Side-chain substitutions in a minibinder against a glutamate--tRNA ligase family protein

The target was a glutamate--tRNA ligase family protein from Bacilli, possibly a single domain of it.

Target sequence: GGEPYTIRMRVPENVTYEFEDLVRGPVTFESKDIGDWVLVKANGIPTYNYAVVLDDHFMEISHVFRGEEHLSNTPKQMMIFDAFGWEYPRFGHMTLIIN

Starting binder sequence: GLRLRVDFEIRNPNGRLLAEFSVVLPDADSAIVVEIPKVNVERARQETIGPNRFRLILETDDDPDPPPPDEVDQVVIFIEQDDDGSINIRIKLR

Structure prediction before any mutation:
Amino acid sequence: GGEPYTIRMRVPENVTYEFEDLVRGPVTFESKDIGDWVLVKANGIPTYNYAVVLDDHFMEISHVFRGEEHLSNTPKQMMIFDAFGWEYPRFGHMTLIIN
Amino acid sequence: GLRLRVDFEIRNPNGRLLAEFSVVLPDADSAIVVEIPKVNVERARQETIGPNRFRLILETDDDPDPPPPDEVDQVVIFIEQDDDGSINIRIKLR
């Protein structure tokens, strides 16, 4: 076998990722602020964003509501949906205060 | 333990209540099935209604007609709480 390796997502330069968040309204991320990121770990396990996209697609999820700490994951997930030619679910990001 | 209560409301554009239910977390991997007329959820808003208690209001883009006599769409809601306390709500609604 070959050496262990990761699979990384290459983020194009000068691209703007935008979506209409169901809770927050328009949200924009610039590709320069995302950077390349790991899609599949060296041990062959998908990273969080890849696993979530696979689950959401195959479960036919139409709407995702999650804590605002996941807001920056949205463009990464959109990149994965785009790569497969899959439709995005609708996203809503909540502000939850947990003490 | 910290327990979180999430109240859900589904409302049409005129504010009419189509469905409501509540979930107390952590109750990992819960699935909730709600039967409502076919609607699209186009907006949502959040209200804090007490300590560890939030309301998520899902607003539709249609004012649905009375339910068809023999057809009901199912809305399946999956609710998970991650190890760090993060909430993830995933809805199958066509």

All structures and binding changes described here were predicted by computer, and none was measured.

1. There was reason to expect that Phe54→Tyr would make binding neither stronger nor weaker. Phe54, on a binder strand, lay against the target's Leu96. Tyrosine kept that contact and added a hydrogen bond to the backbone of target Ile97. Elsewhere, binder Ser86 settled against target Glu69, while binder Ile89 and Ile91 lost their side-chain contacts with target Met94 and His63, respectively. The gains and losses may have cancelled, and a new hydrogen bond often earns little when both partners must give up water to form it. The baseline, meaning the best design so far, remained the starting sequence.

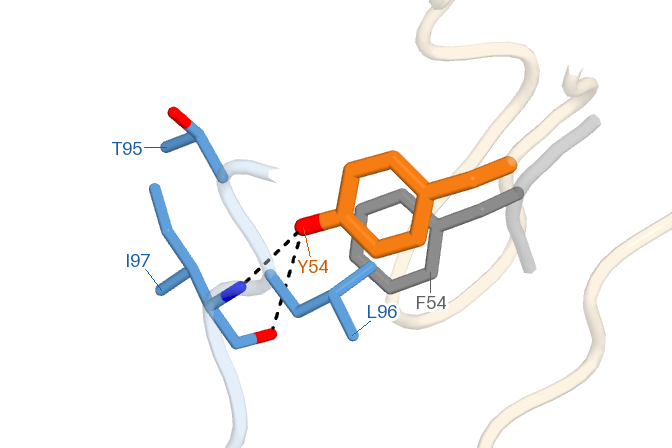
Phe54→Tyr beside target Thr95, Leu96 and Ile97, with the old side chain in gray, the new one in orange and target residues in blue. Throughout, dashed lines are the polar contacts of just the one model drawn; the description keeps to bonds found in a majority of the models.

2. In the computational screen, Asn88→Val was predicted to strengthen binding. Position 88 sits in the binder's last strand, which paired backbone to backbone with the target strand running from Ser62 to Gly67. Asparagine only grazed target Tyr48, Val64, Phe65 and Arg66, whereas valine rested against Arg66 and His70. Valine branches at its beta carbon and favors strands much more than asparagine does, so it probably steadied the pairing while offering a nonpolar surface to those target side chains. This mutant became the baseline.

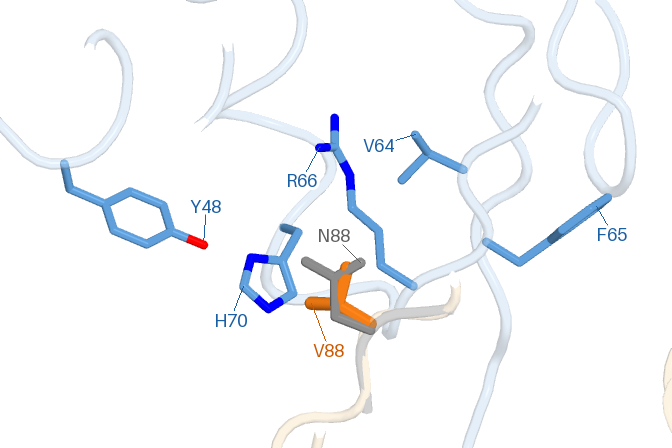
Asn88→Val with target Tyr48, Val64, Phe65, Arg66 and His70.

3. With Gln46→Met, predicted binding went down. Gln46, on a binder strand, had lain against target Met94 and Thr95 and formed a hydrogen bond to the Thr95 backbone. Methionine has a similar reach but lacks the polar amide, so losing that bond is a plausible cause. The mutant could not be placed reliably on the target, which left its own contacts unknown. Gln46 stayed.

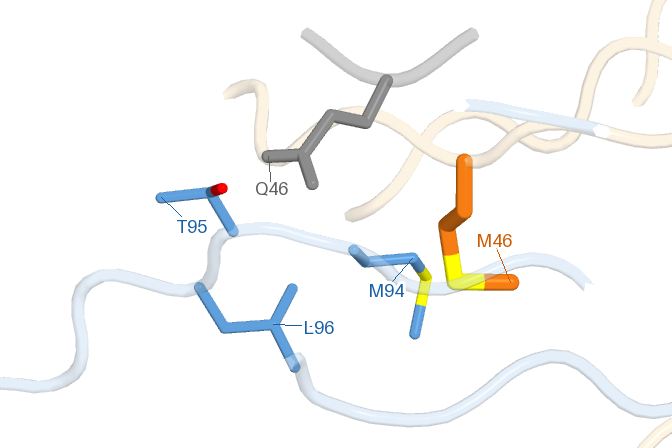
Gln46→Met, laid onto the earlier design's pose, with target Met94, Thr95 and Leu96.

4. With Phe78→Tyr, binding was likely to be comparable to the baseline's. This binder strand position covered Met59 and Ile61 of the target, and it did so with either ring. The shared aromatic surface apparently did the useful work, while the added hydroxyl found no partner on the target. The substitution was not carried forward.

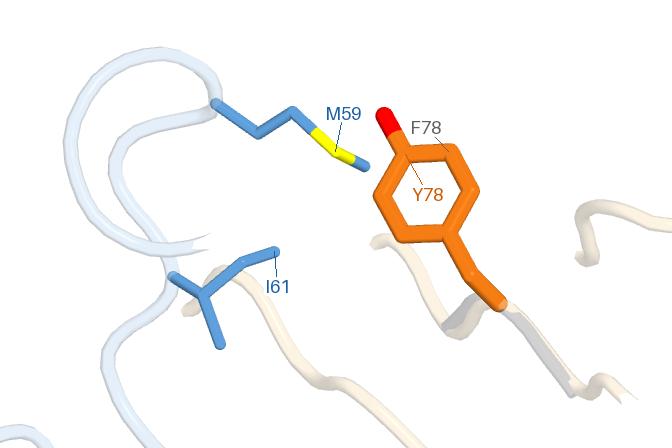
Phe78→Tyr next to target Met59 and Ile61.

5. Carrying Leu56→Met, the binder formed a weaker modelled interaction than the baseline did. Leu56 projected from a binder strand onto the hydrophobic patch made by target Phe65 and Met94. No dependable bound structure emerged for the mutant. Methionine is also nonpolar, but it is unbranched and more flexible, which suggests that leucine's compact shape mattered as well as its hydrophobicity. Leucine was retained.

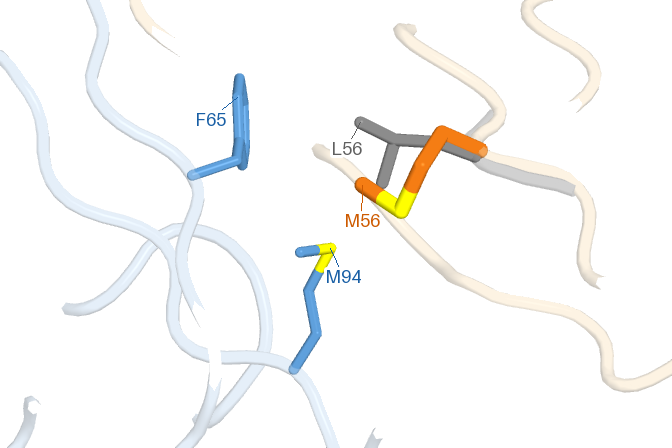
Leu56→Met with target Phe65 and Met94.

6. Ala44→Val was expected to make binding weaker. In the baseline, this strand residue made a backbone-to-backbone hydrogen bond with target Leu22, and its methyl group touched target Phe65. The mutant's position on the target was uncertain. Where backbones approach this closely there may be little spare room, and valine's extra bulk could have pushed the chains apart despite its preference for strands. The baseline kept alanine.

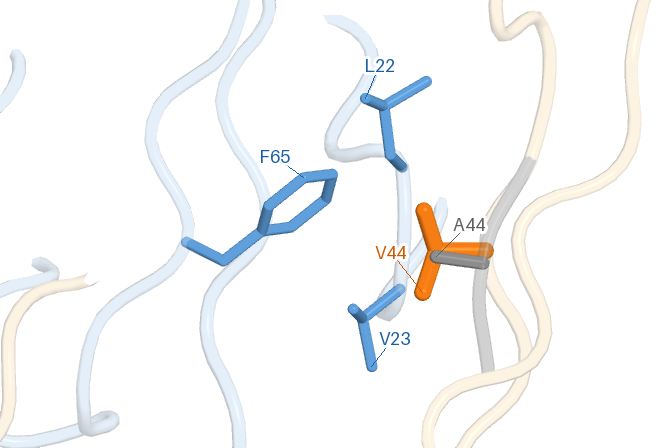
Ala44→Val among target Leu22, Val23 and Phe65.

7. The screen predicted that Ile91→Val would weaken binding. Ile91, in the binder's pairing strand, hydrogen-bonded through its backbone to target Ser62 and His63 and set its side chain against His63 and Phe65. Valine can in principle make the same backbone bonds, but it is a carbon shorter and may have left a gap over those rings. That reading is tentative, since the model did not settle on a convincing complex. Ile91 remained in place.

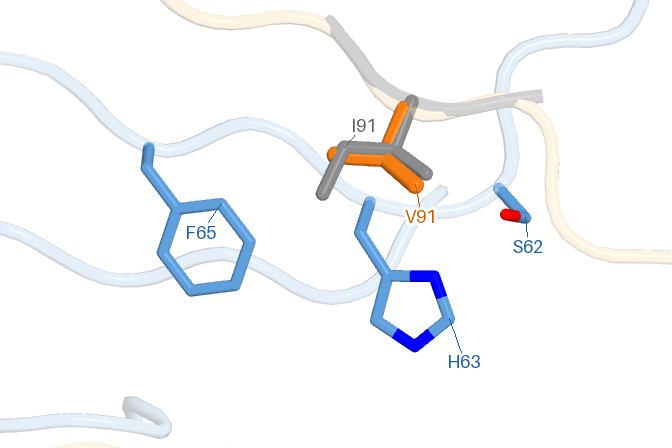
Ile91→Val with target Ser62, His63 and Phe65.

8. With Asn52→Arg, computed binding stayed about where it was. Asn52, in a binder loop, had a hydrogen bond to the backbone of Asn99, the last residue of the target chain. Arginine lost the bond and only brushed Asn99. A polar contact between a loop and a chain end is likely to be mobile and exposed to water, which would explain why giving it up cost so little. The baseline was unchanged.

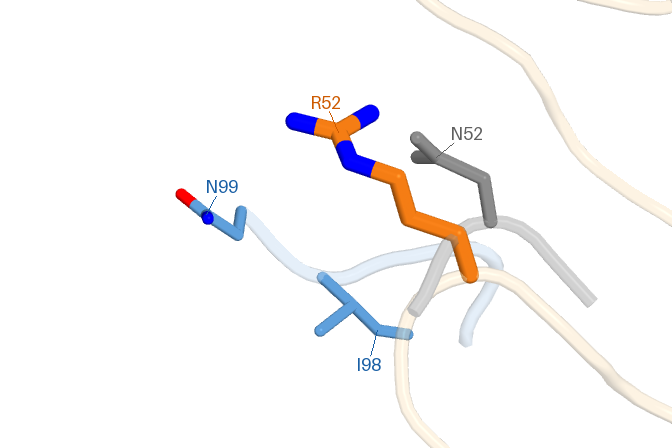
Asn52→Arg near target Ile98 and Asn99.

9. With Gln46→Glu, binding was likely to be much the same as before. Like glutamine, glutamate lay along target Met94 and Thr95 and bonded to the Thr95 backbone, and it added a hydrogen bond to the Thr95 side chain. Taken with the methionine mutant, this suggests that binder position 46 needed a polar tip able to accept a hydrogen bond, whether neutral or charged. The extra bond brought no clear benefit, perhaps because a charged group is costly to strip of water. Glutamine was kept.

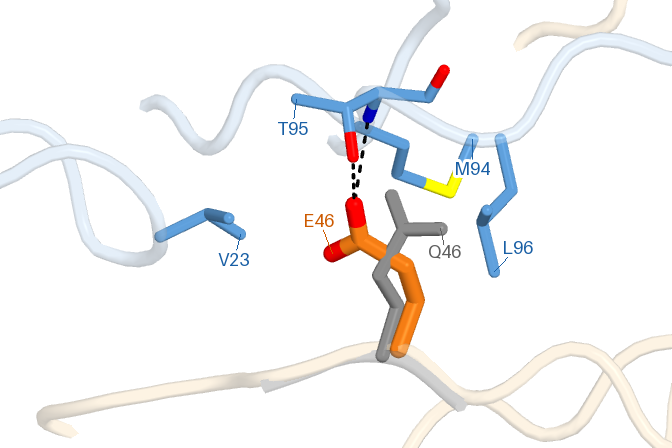
Gln46→Glu with target Val23, Met94, Thr95 and Leu96.

10. Carrying Pro51→Asn, the binder formed a predicted interaction that roughly matched the baseline's. Both proline and asparagine at this binder loop position made only glancing contact with target Asn99. Binder Gln46 stopped leaning on target Thr95, with no evident penalty. As with position 52 next door, the loop seemed tolerant of change, and the substitution was not adopted.

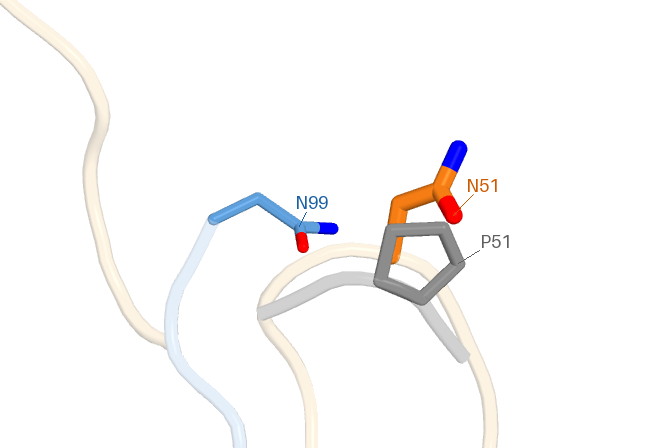
Pro51→Asn near target Asn99.

11. There was reason to expect weaker binding from Ile89→Met. Ile89 sat in the middle of the binder's pairing strand, where it both hydrogen-bonded to the backbone of target Phe65 and pressed against its side chain. The prediction gave no trustworthy arrangement for the mutant. Methionine gives up the beta branch that suits a strand and has a longer, floppier shape, so it may have held both the backbone and the ring less well. Isoleucine stayed.

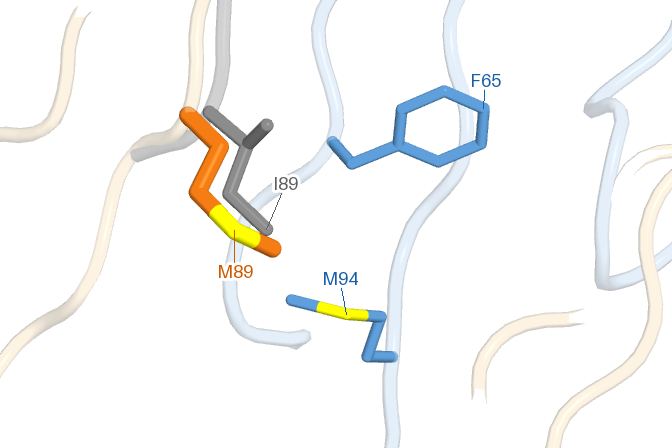
Ile89→Met with target Phe65 and Met94.

12. In the screen, Leu56→Lys was predicted to weaken binding severely. The substitution put a positive charge where the binder's leucine had covered target Phe65 and Met94, and the mutant could not be docked with any certainty. Burying a charge against nonpolar side chains is expensive, which probably explains why lysine fared worse than methionine had. Both results pointed to a branched hydrophobic residue here, and Leu56 was again retained.

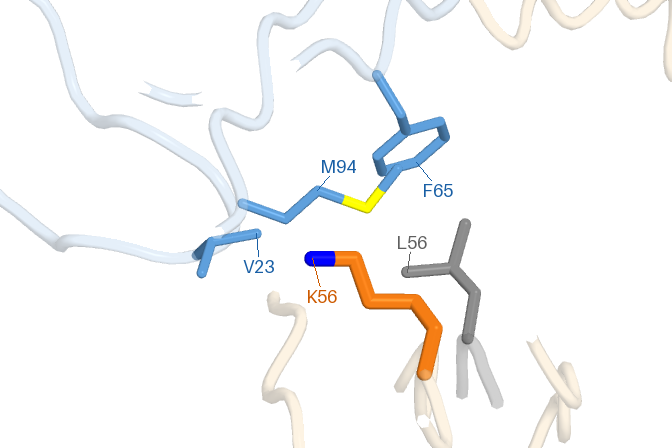
Leu56→Lys with target Val23, Phe65 and Met94.

13. With Leu25→Ala, predicted binding went up by a large margin. Position 25 is in a binder loop, and neither leucine nor alanine had any consistent contact with the target. The changes appeared elsewhere: binder Asn52 came to rest on target Ile98, and binder Ser86 gained a hydrogen bond to target His70. Meanwhile, the backbone of binder Val41 lost its bond to target His63, and binder Gln46 eased away from target Thr95. The smaller side chain may have let the binder's fold settle differently, but these contacts do not really explain so large a gain. This mutant, which also carried Val88, became the baseline.

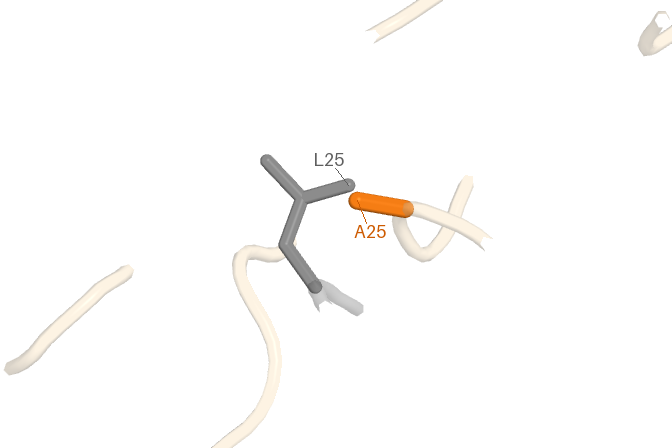
Leu25→Ala, with no target residue close enough to be drawn.

14. With Ile89→Val, binding was likely to be far poorer than the new baseline's. Valine preserved both the backbone hydrogen bonding and the side-chain contact with target Phe65, so the contacts alone do not account for the drop. The shorter side chain may have filled the space less completely. Since methionine had also lost ground, this binder position seemed to need isoleucine's particular combination of length and branching. Ile89 was kept.

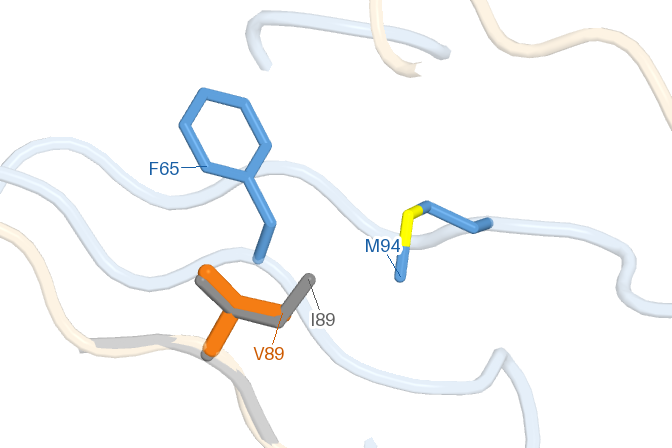
Ile89→Val with target Phe65 and Met94.

15. Carrying Ile87→Val, the binder formed a stronger modelled interaction than the baseline did. Ile87, near the start of the binder's pairing strand, made a backbone hydrogen bond with target Gly67 and touched target Leu96 and Ile98. Valine kept the bond and the Leu96 contact but no longer reached Ile98. An improvement with less contact is not easily explained, though isoleucine may have been a little crowded there. The same swap had been unfavorable at binder positions 89 and 91, so its value evidently depended on the local space. Val87 joined Ala25 and Val88 in the baseline.

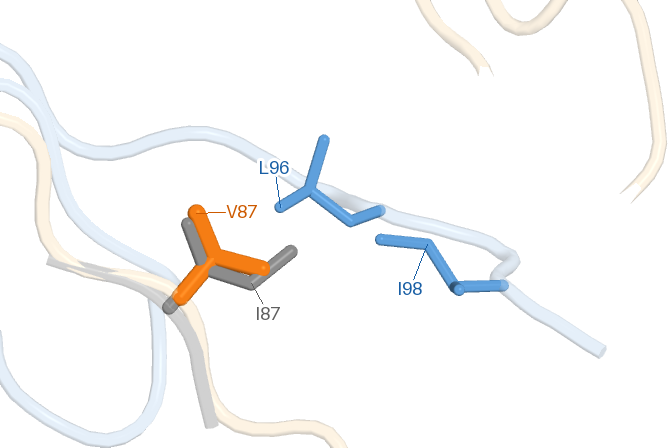
Ile87→Val beside target Leu96 and Ile98.

16. Gln81→Asn was expected to make binding much weaker. Gln81, on a binder strand, only skimmed target Ile98, and the shorter asparagine had no persistent contact with the target. Losing so light a touch hardly accounts for the result. Asparagine is less suited to strands than glutamine, so a disturbance within the binder's own sheet is one possibility. Glutamine remained.

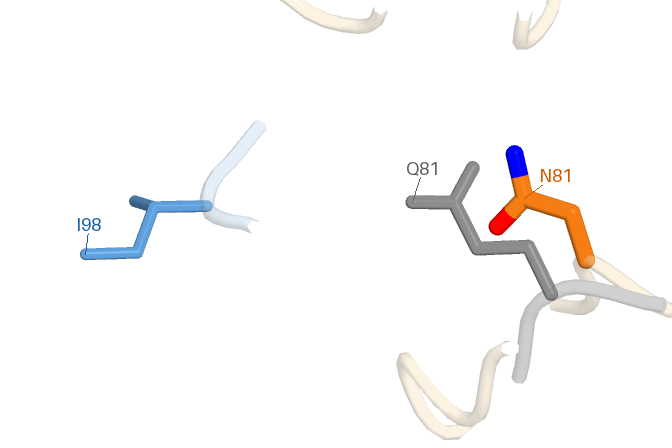
Gln81→Asn near target Ile98.

The best design overall was mutant 15, which carried Leu25→Ala + Ile87→Val + Asn88→Val. It was predicted to bind far better than the starting design, and its interface was modelled with confidence.

Final binder sequence: GLRLRVDFEIRNPNGRLLAEFSVVAPDADSAIVVEIPKVNVERARQETIGPNRFRLILETDDDPDPPPPDEVDQVVIFIEQDDDGSVVIRIKLR

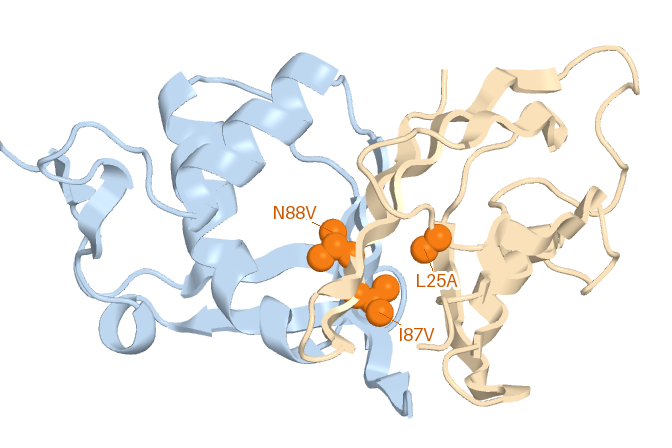
The whole final complex, with the target in pale blue, the binder in pale orange and the side chains that differ from the start as orange spheres.

For this target, the predictions favored a binder strand paired with the target's Ser62 to Gly67 through the backbones of binder residues 87, 89 and 91. Beta-branched side chains suited that strand, each sized to its site: valine at 87 against target Leu96, valine at 88 against target Arg66 and His70, and isoleucine at 89 and 91 against target Phe65. Binder Ala44, Leu56 and Leu58 also gathered around Phe65, with a small residue preferred at 44 and leucine at 56. Either phenylalanine or tyrosine served at binder 54, over target Leu96, and at 78, over target Met59 and Ile61.

Among the polar contacts, the predictions favored glutamine or glutamate at binder 46 to meet the backbone of target Thr95. The final model also had salt bridges from binder Glu42, Arg90 and Lys92 to target Arg90, Asp56 and Glu60, respectively, and hydrogen bonds from binder Ser86 to target Glu69 and His70, though none of those binder residues was varied. Binder positions 51 and 52 tolerated the substitutions tried, while alanine at 25 and glutamine at 81 were preferred despite little or no contact with the target. The changes to avoid, on these predictions, were a charge at 56, methionine at 46, 56 or 89, extra bulk at 44, and shorter side chains at 81, 89 or 91.